Substitutions in a minibinder against KCTD9

The target is BTB/POZ domain-containing protein KCTD9, represented by a sequence that may cover only one domain.

Target sequence: MKVVNRPRGWNFNIDGAPDAGVSVMAPDLSDGLVKLNITDIEFTDGLSIEGAEITEGRPEPIDIKTCVLKRSVFKNILFIESAVKKLDVNNVRFEHCDFSNAAFSGAVIHRAEFVNCKMLGTNFTEAVFRNVSFKDCKCDYAFFSFANFKQVKFDNCGMIQSDFQRAALSKFAFSKCNLTASQFSGVSMRGLDISDCEIEGIIAGAEDLKGAVISSHQAIQLAAVFGLNIKF

The site is a stretch of loops where aromatic and aliphatic side chains lie among polar and charged ones. A 78-residue minibinder meets it with two helices and a loop.

Starting binder: MSEEERVAFRLHTLYRRYTDLAVAAIAQGREDEIRPLRERAHDARNGRSEEREGRLSPAEQIALMRELIAEAERFLAS

Structure prediction before any mutation:
């Protein structure tokens, strides 16, 4: 029997296989937390919160230069239109918090969970995310442009018209997200599985999409990227 | 649509339009020339302006972004 040469394209899918489960390191909250009232917190430059559980609060919009949050849980807090110039988050869980129209550009966020949070139009431009999960969040119109992601997952998130322009993705996953009209120009999507997401109107170039994993149905939605006209 | 969602949509639309103009300038090799405008737009998106202290209201952010878009359009036309 003769050895048959395989087409070069057959190996492409092996190297670009879908991420079978991005491993995200959860926040370490193993030490006990002290319950604090939001009203006991003075939101001034250099704010540092460590080892706290804070529930229920509607502070006035925050406008400070530096803030460090460590080993803490925030539940049902409204941070609408708040701004922190240098936000540092490490081992934190946010549950049912509202960050709509908040400004956290350049934030450094490690080992964090966002669960049932609103981030409508939130500015994370140039942020660094490492070991972060977003679950059941509303991130419509959010800015993740120029951000760096490593070991990050968005699960069941609304992300209509979110902006990932020139973001760097490493060990990154979407699962069941609404990415309608979202911006991915300058994002390498190699190995990124978006087959269970809504992608109508997604903005990306052909080079950005190279190696992405899509459903057969989604190929129709992406035809315009390749200059195709679709006849129905 | 909540007020927060309406604000997010309007600012997103303006900032995305501005970003497209800035990318066009970069593609023309004019990144250094447009950098000051990009920095002002970035500050505006964060609710800041060199021209005043404190945070800009959403209405002020929208107005400033419209000014920056017009400035970027004039830059590209030159």
């Amino acid at each position: 029997m003769k050895v048959v040469n395989r087409p070069r394209g057959w190996n492409f899918n092996i190297d670009g296989a879908p991420d079978a489960g991005v491993s995200v390191m959860a926040p370490d909250l193993s030490d006990g937390l002290v319950k604090l009232n939001i009203t006991d917190i003075e939101f001034t430059d250099g704010l540092s919160i460590e080892g706290a559980e804070i529930t229920e609060g509607r502070p006035e919009p925050i406008d400070i230069k530096t803030c460090v949050l460590k080993r803490s849980v925030f539940k049902n807090i409204l941070f609408i239109e708040s701004a922190v110039k240098k936000l540092d988050v490490n081992n934190v869980r946010f549950e049912h918090c509202d960050f709509s129209n908040a400004a956290f550009s350049g934030a450094v966020i490690h080992r964090a969970e966002f669960v049932n949070c609103k981030m409508l139009g939130t500015n994370f431009t140039e942020a660094v995310f490492r070991n972060v999960s977003f679950k059941d969040c509303k991130c419509d119109y959010a800015f993740f442009s120029f951000a760096n992601f490593k070991q990050v997952k968005f699960d069941n998130c609304g992300m209509i018209q979110s902006d990932f322009q020139r973001a760097a993705l490493s060990k990154f996953a979407f699962s069941k997200c609404n990415l309608t009209a979202s911006q991915f120009s300058g994002v390498s999507m190699r190995g990124l599985d978006i087959s269970d997401c809504e992608i109508e109107g997604i903005i990306a170039g052909a080079e950005d999409l190279k190696g992405a994993v899509i459903s057969s149905h989604q190929a129709i939605q992406l035809a315009a990227v390749f200059g195709l006209n679709i006849k129905f | 649509m909540s007020e927060e969602e309406r604000v997010a949509f309007r600012l997103h639309t303006l900032y995305r339009r501005y970003t497209d103009l800035a990318v066009a300038a970069i593609a023309q090799g004019r990144e250094d020339e447009i950098r000051p405008l990009r920095e002002r737009a970035h500050d505006a998106r964060n609710g800041r302006s060199e021209e005043r202290e404190g945070r800009l209201s959403p209405a002020e952010q929208i107005a400033l972004m419209r000014e920056l878009i017009a400035e970027a359009e004039r830059f590209l036309a030159s």

Every structure and binding outcome here comes from computation, and nothing has been measured. Each step makes a substitution in the template, meaning the best binder so far, and is compared with it.

Q: What does V7I do in the binder's first helix?

A: Predicted binding is essentially unchanged. Isoleucine rests against target N101 just as valine does, and its extra carbon finds no new partner. The template keeps V7.

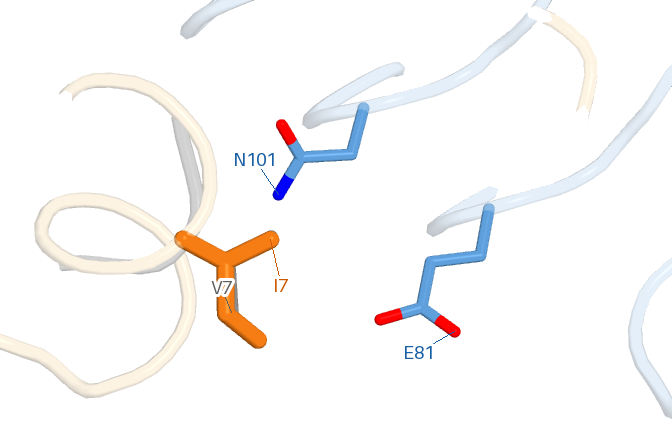
V7I near target E81 and N101, with the old side chain gray, the new one orange and target residues blue. Dashes in these pictures mark polar contacts in a single prediction; some don't hold up in repeat predictions, and the text doesn't count them.

Q: What follows from E5K in the same helix?

A: The predicted effect is strongly negative. Binder E5 lies near target D140, so reversing its charge might seem helpful, yet the lysine variant has no reliable placement on the target. That one charge pair is evidently a poor guide, and E5 stays.

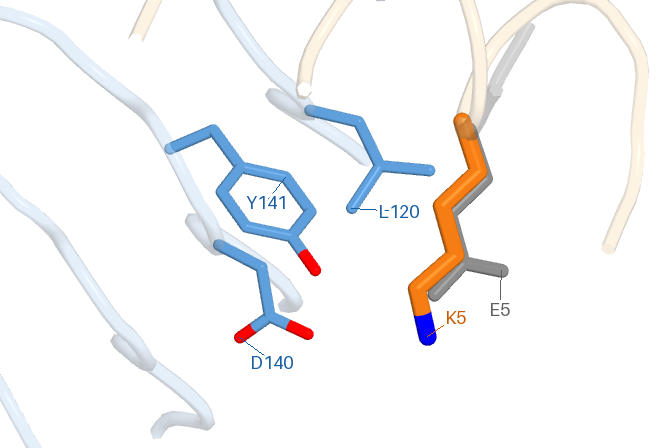
E5K with target L120, D140 and Y141.

Q: How does R45L fare in the second helix?

A: Predicted binding is improved. Arginine lies against target N123 and F143, while leucine contacts F143 alone. A compact hydrophobic side chain probably suits that ring better than a long charged one. Elsewhere, binder H12 gains a hydrogen bond to target Q161, and binder N46 leaves target A103. L45 enters the template.

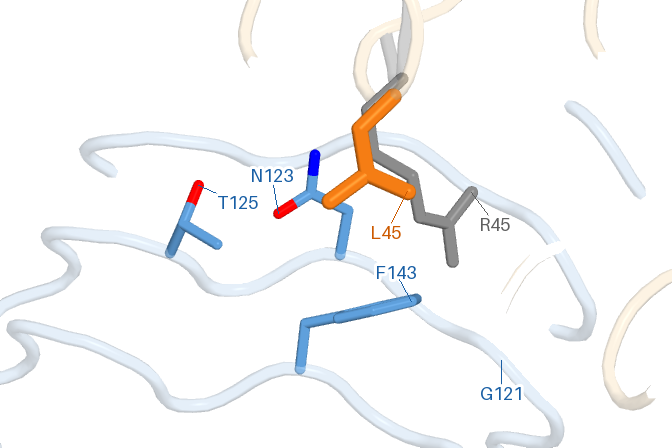
R45L with target G121, N123, T125 and F143.

Q: What about R55I in the binder's loop?

A: It is disfavored by the calculation. Arginine hydrogen-bonds to the backbone of target E81, S82 and N101, and its own backbone bonds to target D63. Isoleucine touches D63 and A83 but makes none of these bonds, which likely explains the loss. R55 remains.

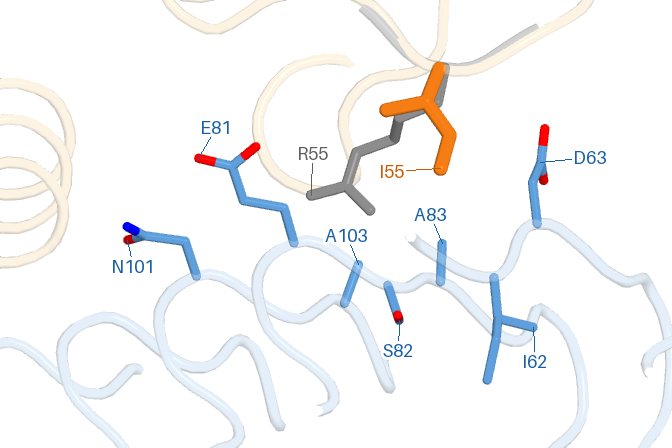
R55I with target D63, E81, S82, A83 and N101.

Q: How does H42Q in the second helix compare?

A: The predicted effect is about neutral. Histidine only grazes target S105, T125 and E126. Glutamine forms a hydrogen bond to T125, but binder R55 loses one to the backbone of target S82, perhaps offsetting it. H42 is kept.

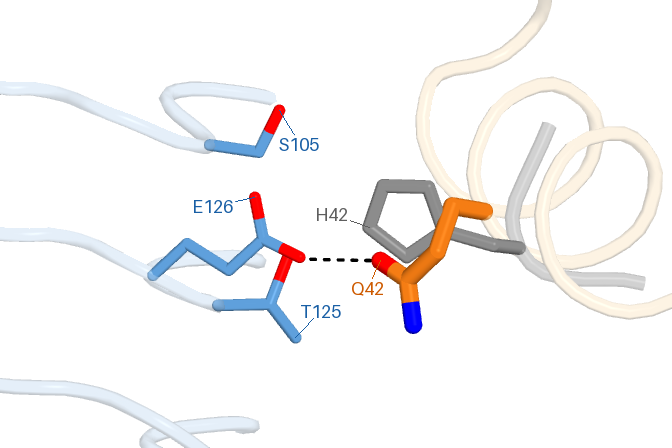
H42Q with target S105, T125 and E126.

Q: What happens with E4Y, near the start of the first helix?

A: Predicted binding is reduced. Glutamate sits against target I80 and S100. Tyrosine keeps I80 and the backbone hydrogen bond to target N101, but trades S100 for E81. Binder V7 and P58 also lose their contacts, suggesting that the bulky ring displaces its neighbors. E4 stays.

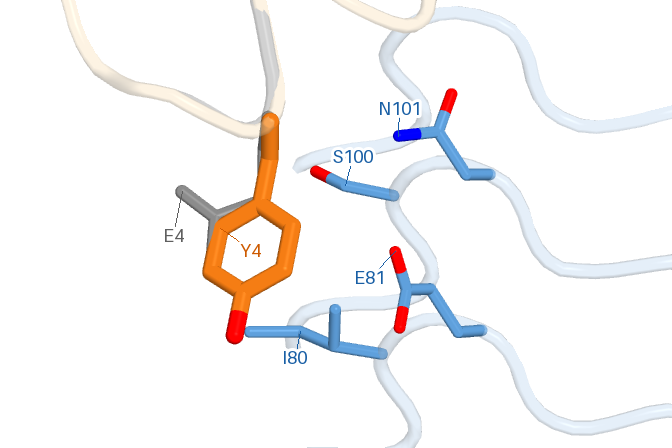
E4Y with target I80, E81, S100 and N101.

Q: What is the effect of A8G in the first helix?

A: It is predicted to be severely damaging. The alanine methyl fits against target L120 and Y141, and with glycine the model cannot settle on a binding arrangement. Lost hydrophobic contact and a more flexible helix may both contribute. A8 is retained.

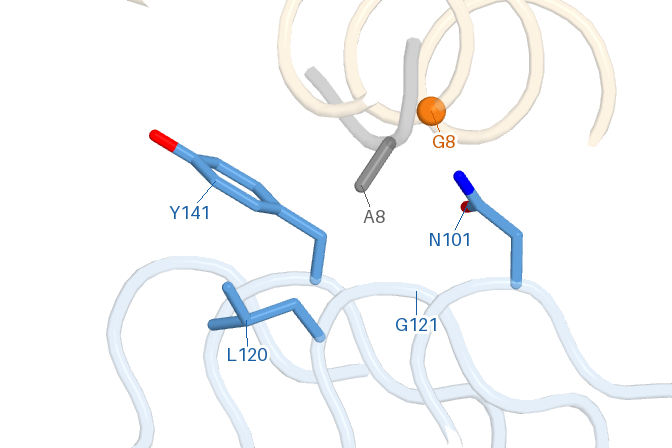
A8G with target N101, L120, G121 and Y141.

Q: What does E4D do?

A: The predicted effect is negative. The shorter aspartate keeps target S100 and the backbone bond to N101, but loses I80 and places its charge near target E81 and D98. Together with E4Y, this suggests that glutamate's reach and slim shape matter. It remains in the template.

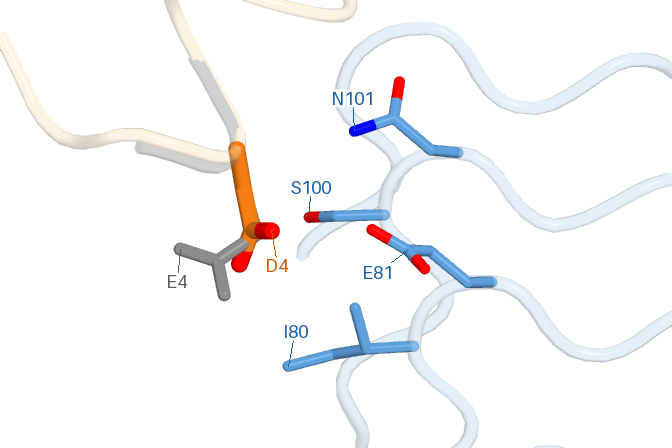
E4D with target I80, E81, S100 and N101.

Q: How does V7A fare?

A: Predicted binding is sharply reduced. Valine contacts target N101, whereas the alanine variant yields no trustworthy complex. Since isoleucine is tolerated, the position seems to need more bulk than a methyl, whether for that contact or for the binder's own packing. V7 stays.

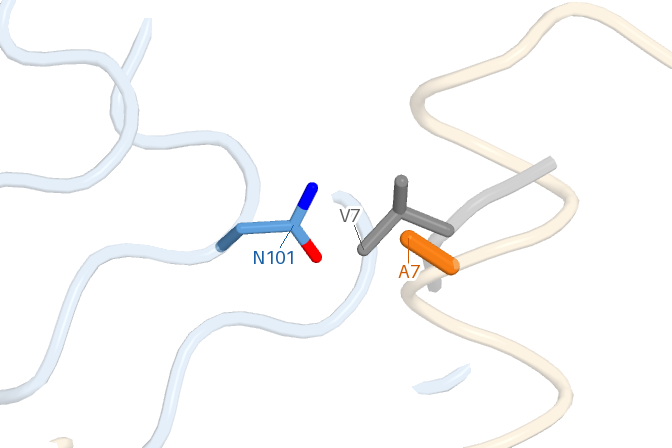
V7A beside target N101.

Q: What comes of E5M?

A: The calculation disfavors it. In this template, glutamate touches target L120 and, although near D140, forms a salt bridge with target K138. Methionine keeps only L120, and binder A8 loses its own contact there. An attraction to K138 could explain why neutral methionine does worse and positive lysine far worse. E5 is kept.

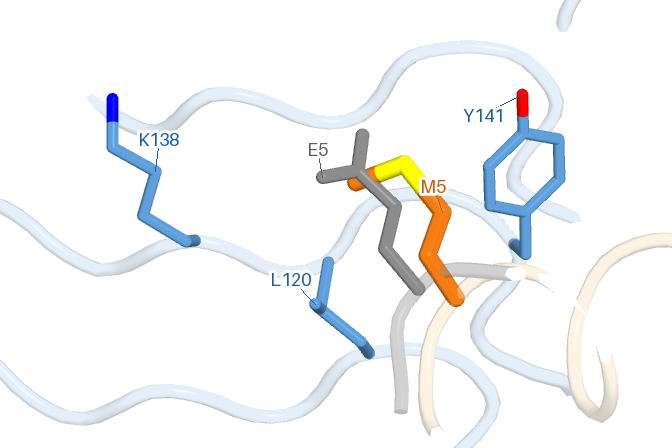
E5M with target L120, K138 and Y141.

Q: What about N46H in the second helix?

A: Predicted binding is reduced. Asparagine hydrogen-bonds to target N123, while the histidine variant's position on the target is uncertain. The ring may be too large for this polar spot, though no dependable contacts confirm it. The template is left as it is.

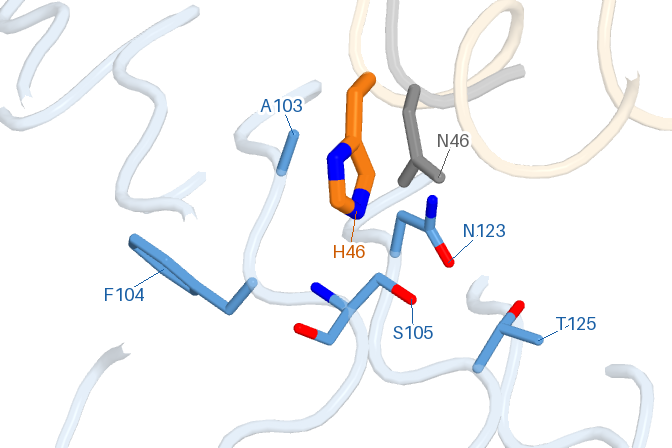
N46H with target A103, F104, S105, N123 and T125.

Q: How does R16N in the first helix compare?

A: It is predicted to be damaging. Arginine reaches the backbone of target A181 with a hydrogen bond, whereas asparagine holds no consistent contact. It is polar too, but probably too short to span the gap. R16 remains.

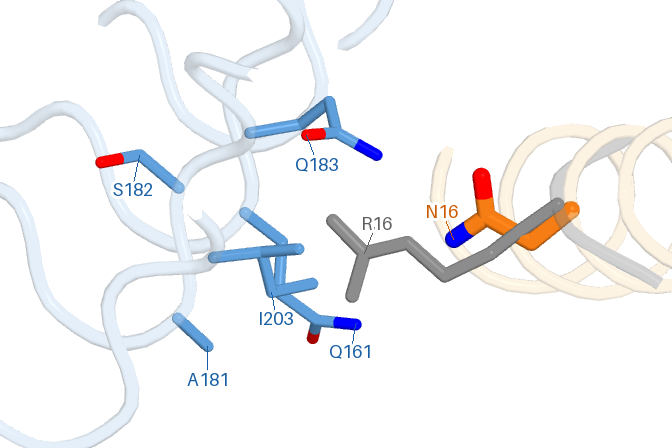
R16N with target Q161, A181, S182, Q183 and I203.

Q: What follows from G54N in the binder's loop?

A: The predicted effect is negative. Both residues merely brush target D63, so direct contact explains little. Neighboring binder R55 loses its bond to the backbone of target S82, hinting that glycine's flexibility helps position the loop. G54 stays.

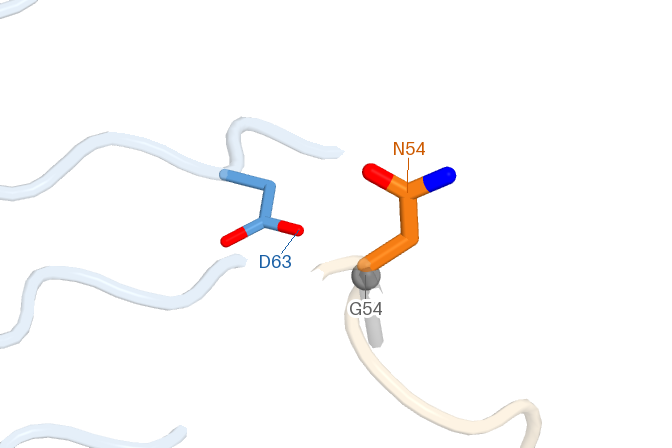
G54N beside target D63.

Q: What does F9R do in the first helix?

A: It is favored by the calculation. Both side chains lie against target Y141. Arginine can pair its positive charge with an aromatic ring and tolerates solvent better, though the contacts do not establish the reason. Binder H12 loses the hydrogen bond to target Q161 gained with R45L, so that bond appears dispensable. R9 joins L45 in the template.

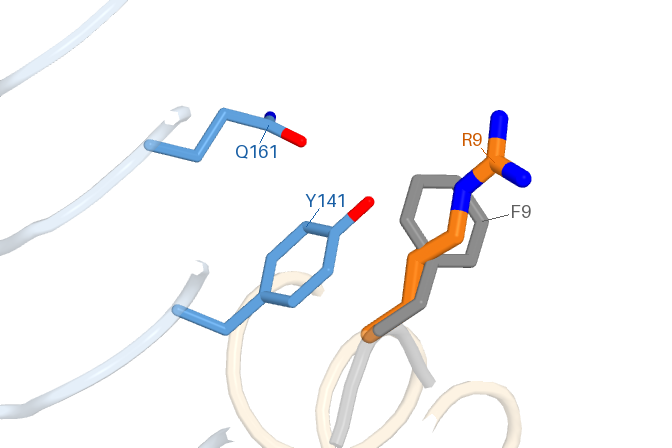
F9R with target Y141 and Q161.

Q: What happens with L11A in the same helix?

A: Predicted binding is reduced. Leucine has no persistent target contact, and alanine only skims target F143. Binder R38, H42 and N46 gain contacts, but R55 loses its hold on target D63, A83 and N101. Leucine may support the binder's shape from within, and it is retained.

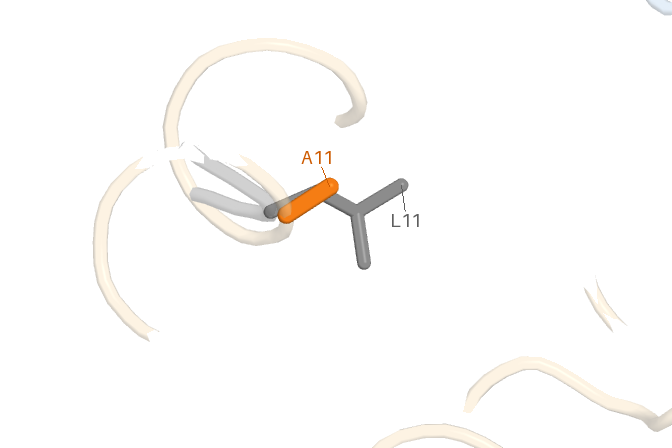
L11A, with no target residue close enough to be drawn.

Q: How does H42Q fare now that the template carries R9?

A: It is predicted to be tolerated, again without a clear gain. Histidine lightly touches target S105, T125 and E126, and glutamine only T125, this time without a hydrogen bond. The outcome is alike with or without that bond, so it probably matters little. H42 stays.

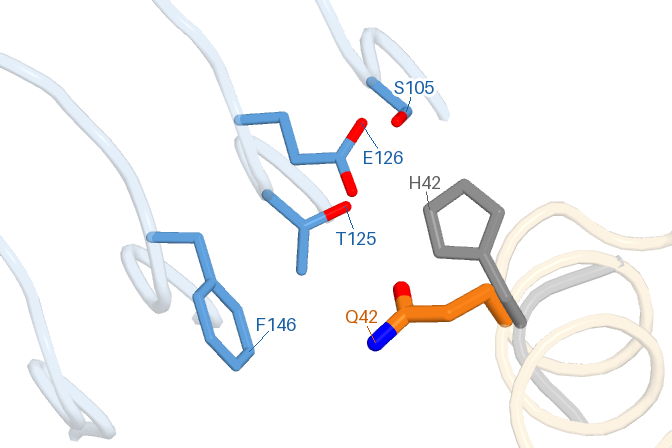
H42Q with target S105, T125, E126 and F146.

Q: What is the effect of N46D?

A: Predicted binding is greatly improved. Aspartate preserves asparagine's hydrogen bond to target N123, settles against target A103 and S105, and hydrogen-bonds to the S105 backbone. A carboxylate is a good acceptor for a backbone NH and is smaller than histidine's ring, which may explain the preference. Binder Y15 also gains target S145 and D163, while V7 leaves target N101 and R48 loses its salt bridge with target D63. D46 is carried forward.

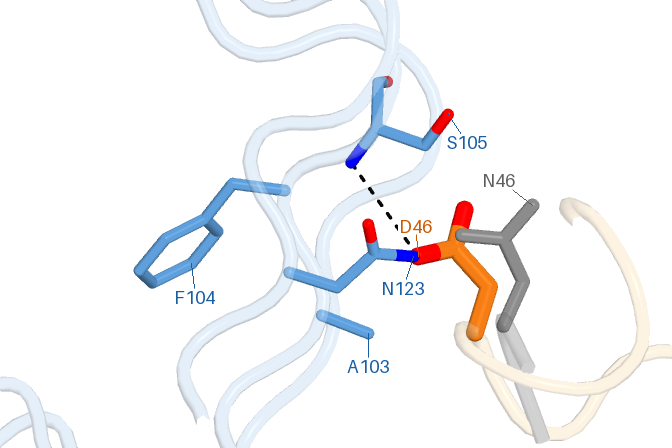
N46D with target A103, F104, S105 and N123.

The best design overall is F9R/R45L/N46D. Its predicted binding is far better than that of the starting binder, and its interface is modelled with confidence.

Final binder: MSEEERVARRLHTLYRRYTDLAVAAIAQGREDEIRPLRERAHDALDGRSEEREGRLSPAEQIALMRELIAEAERFLAS

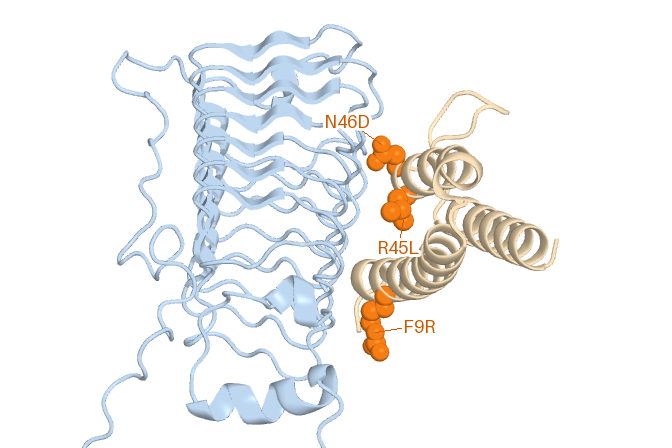
The whole final complex, with the target pale blue, the binder pale orange and side chains that differ from the start as orange spheres.

The predictions favor a binder that covers target L120, Y141 and F143 while hydrogen-bonding to the surrounding loop backbones. On the first helix, that means alanine at 8 against L120 and Y141, arginine over phenylalanine at 9, glutamate at 4 and 5, and valine or isoleucine at 7. Binder H12 and Y15 also cover F143, although neither was varied.

On the second helix, the calculation prefers leucine at 45 against target F143 and, most strongly, aspartate at 46 beside target S105 and N123. Position 42 accepts histidine or glutamine. Arginines at 16 and 55 supply the reach to bond with the target's backbone, and L11 and G54 appear to help indirectly.

The changes predicted to cost most are lysine at 5, alanine at 7 and glycine at 8. The predictions also advise against tyrosine or aspartate at 4, methionine at 5, histidine at 46, shortening the side chains at 11, 16 or 55, and replacing glycine with asparagine at 54.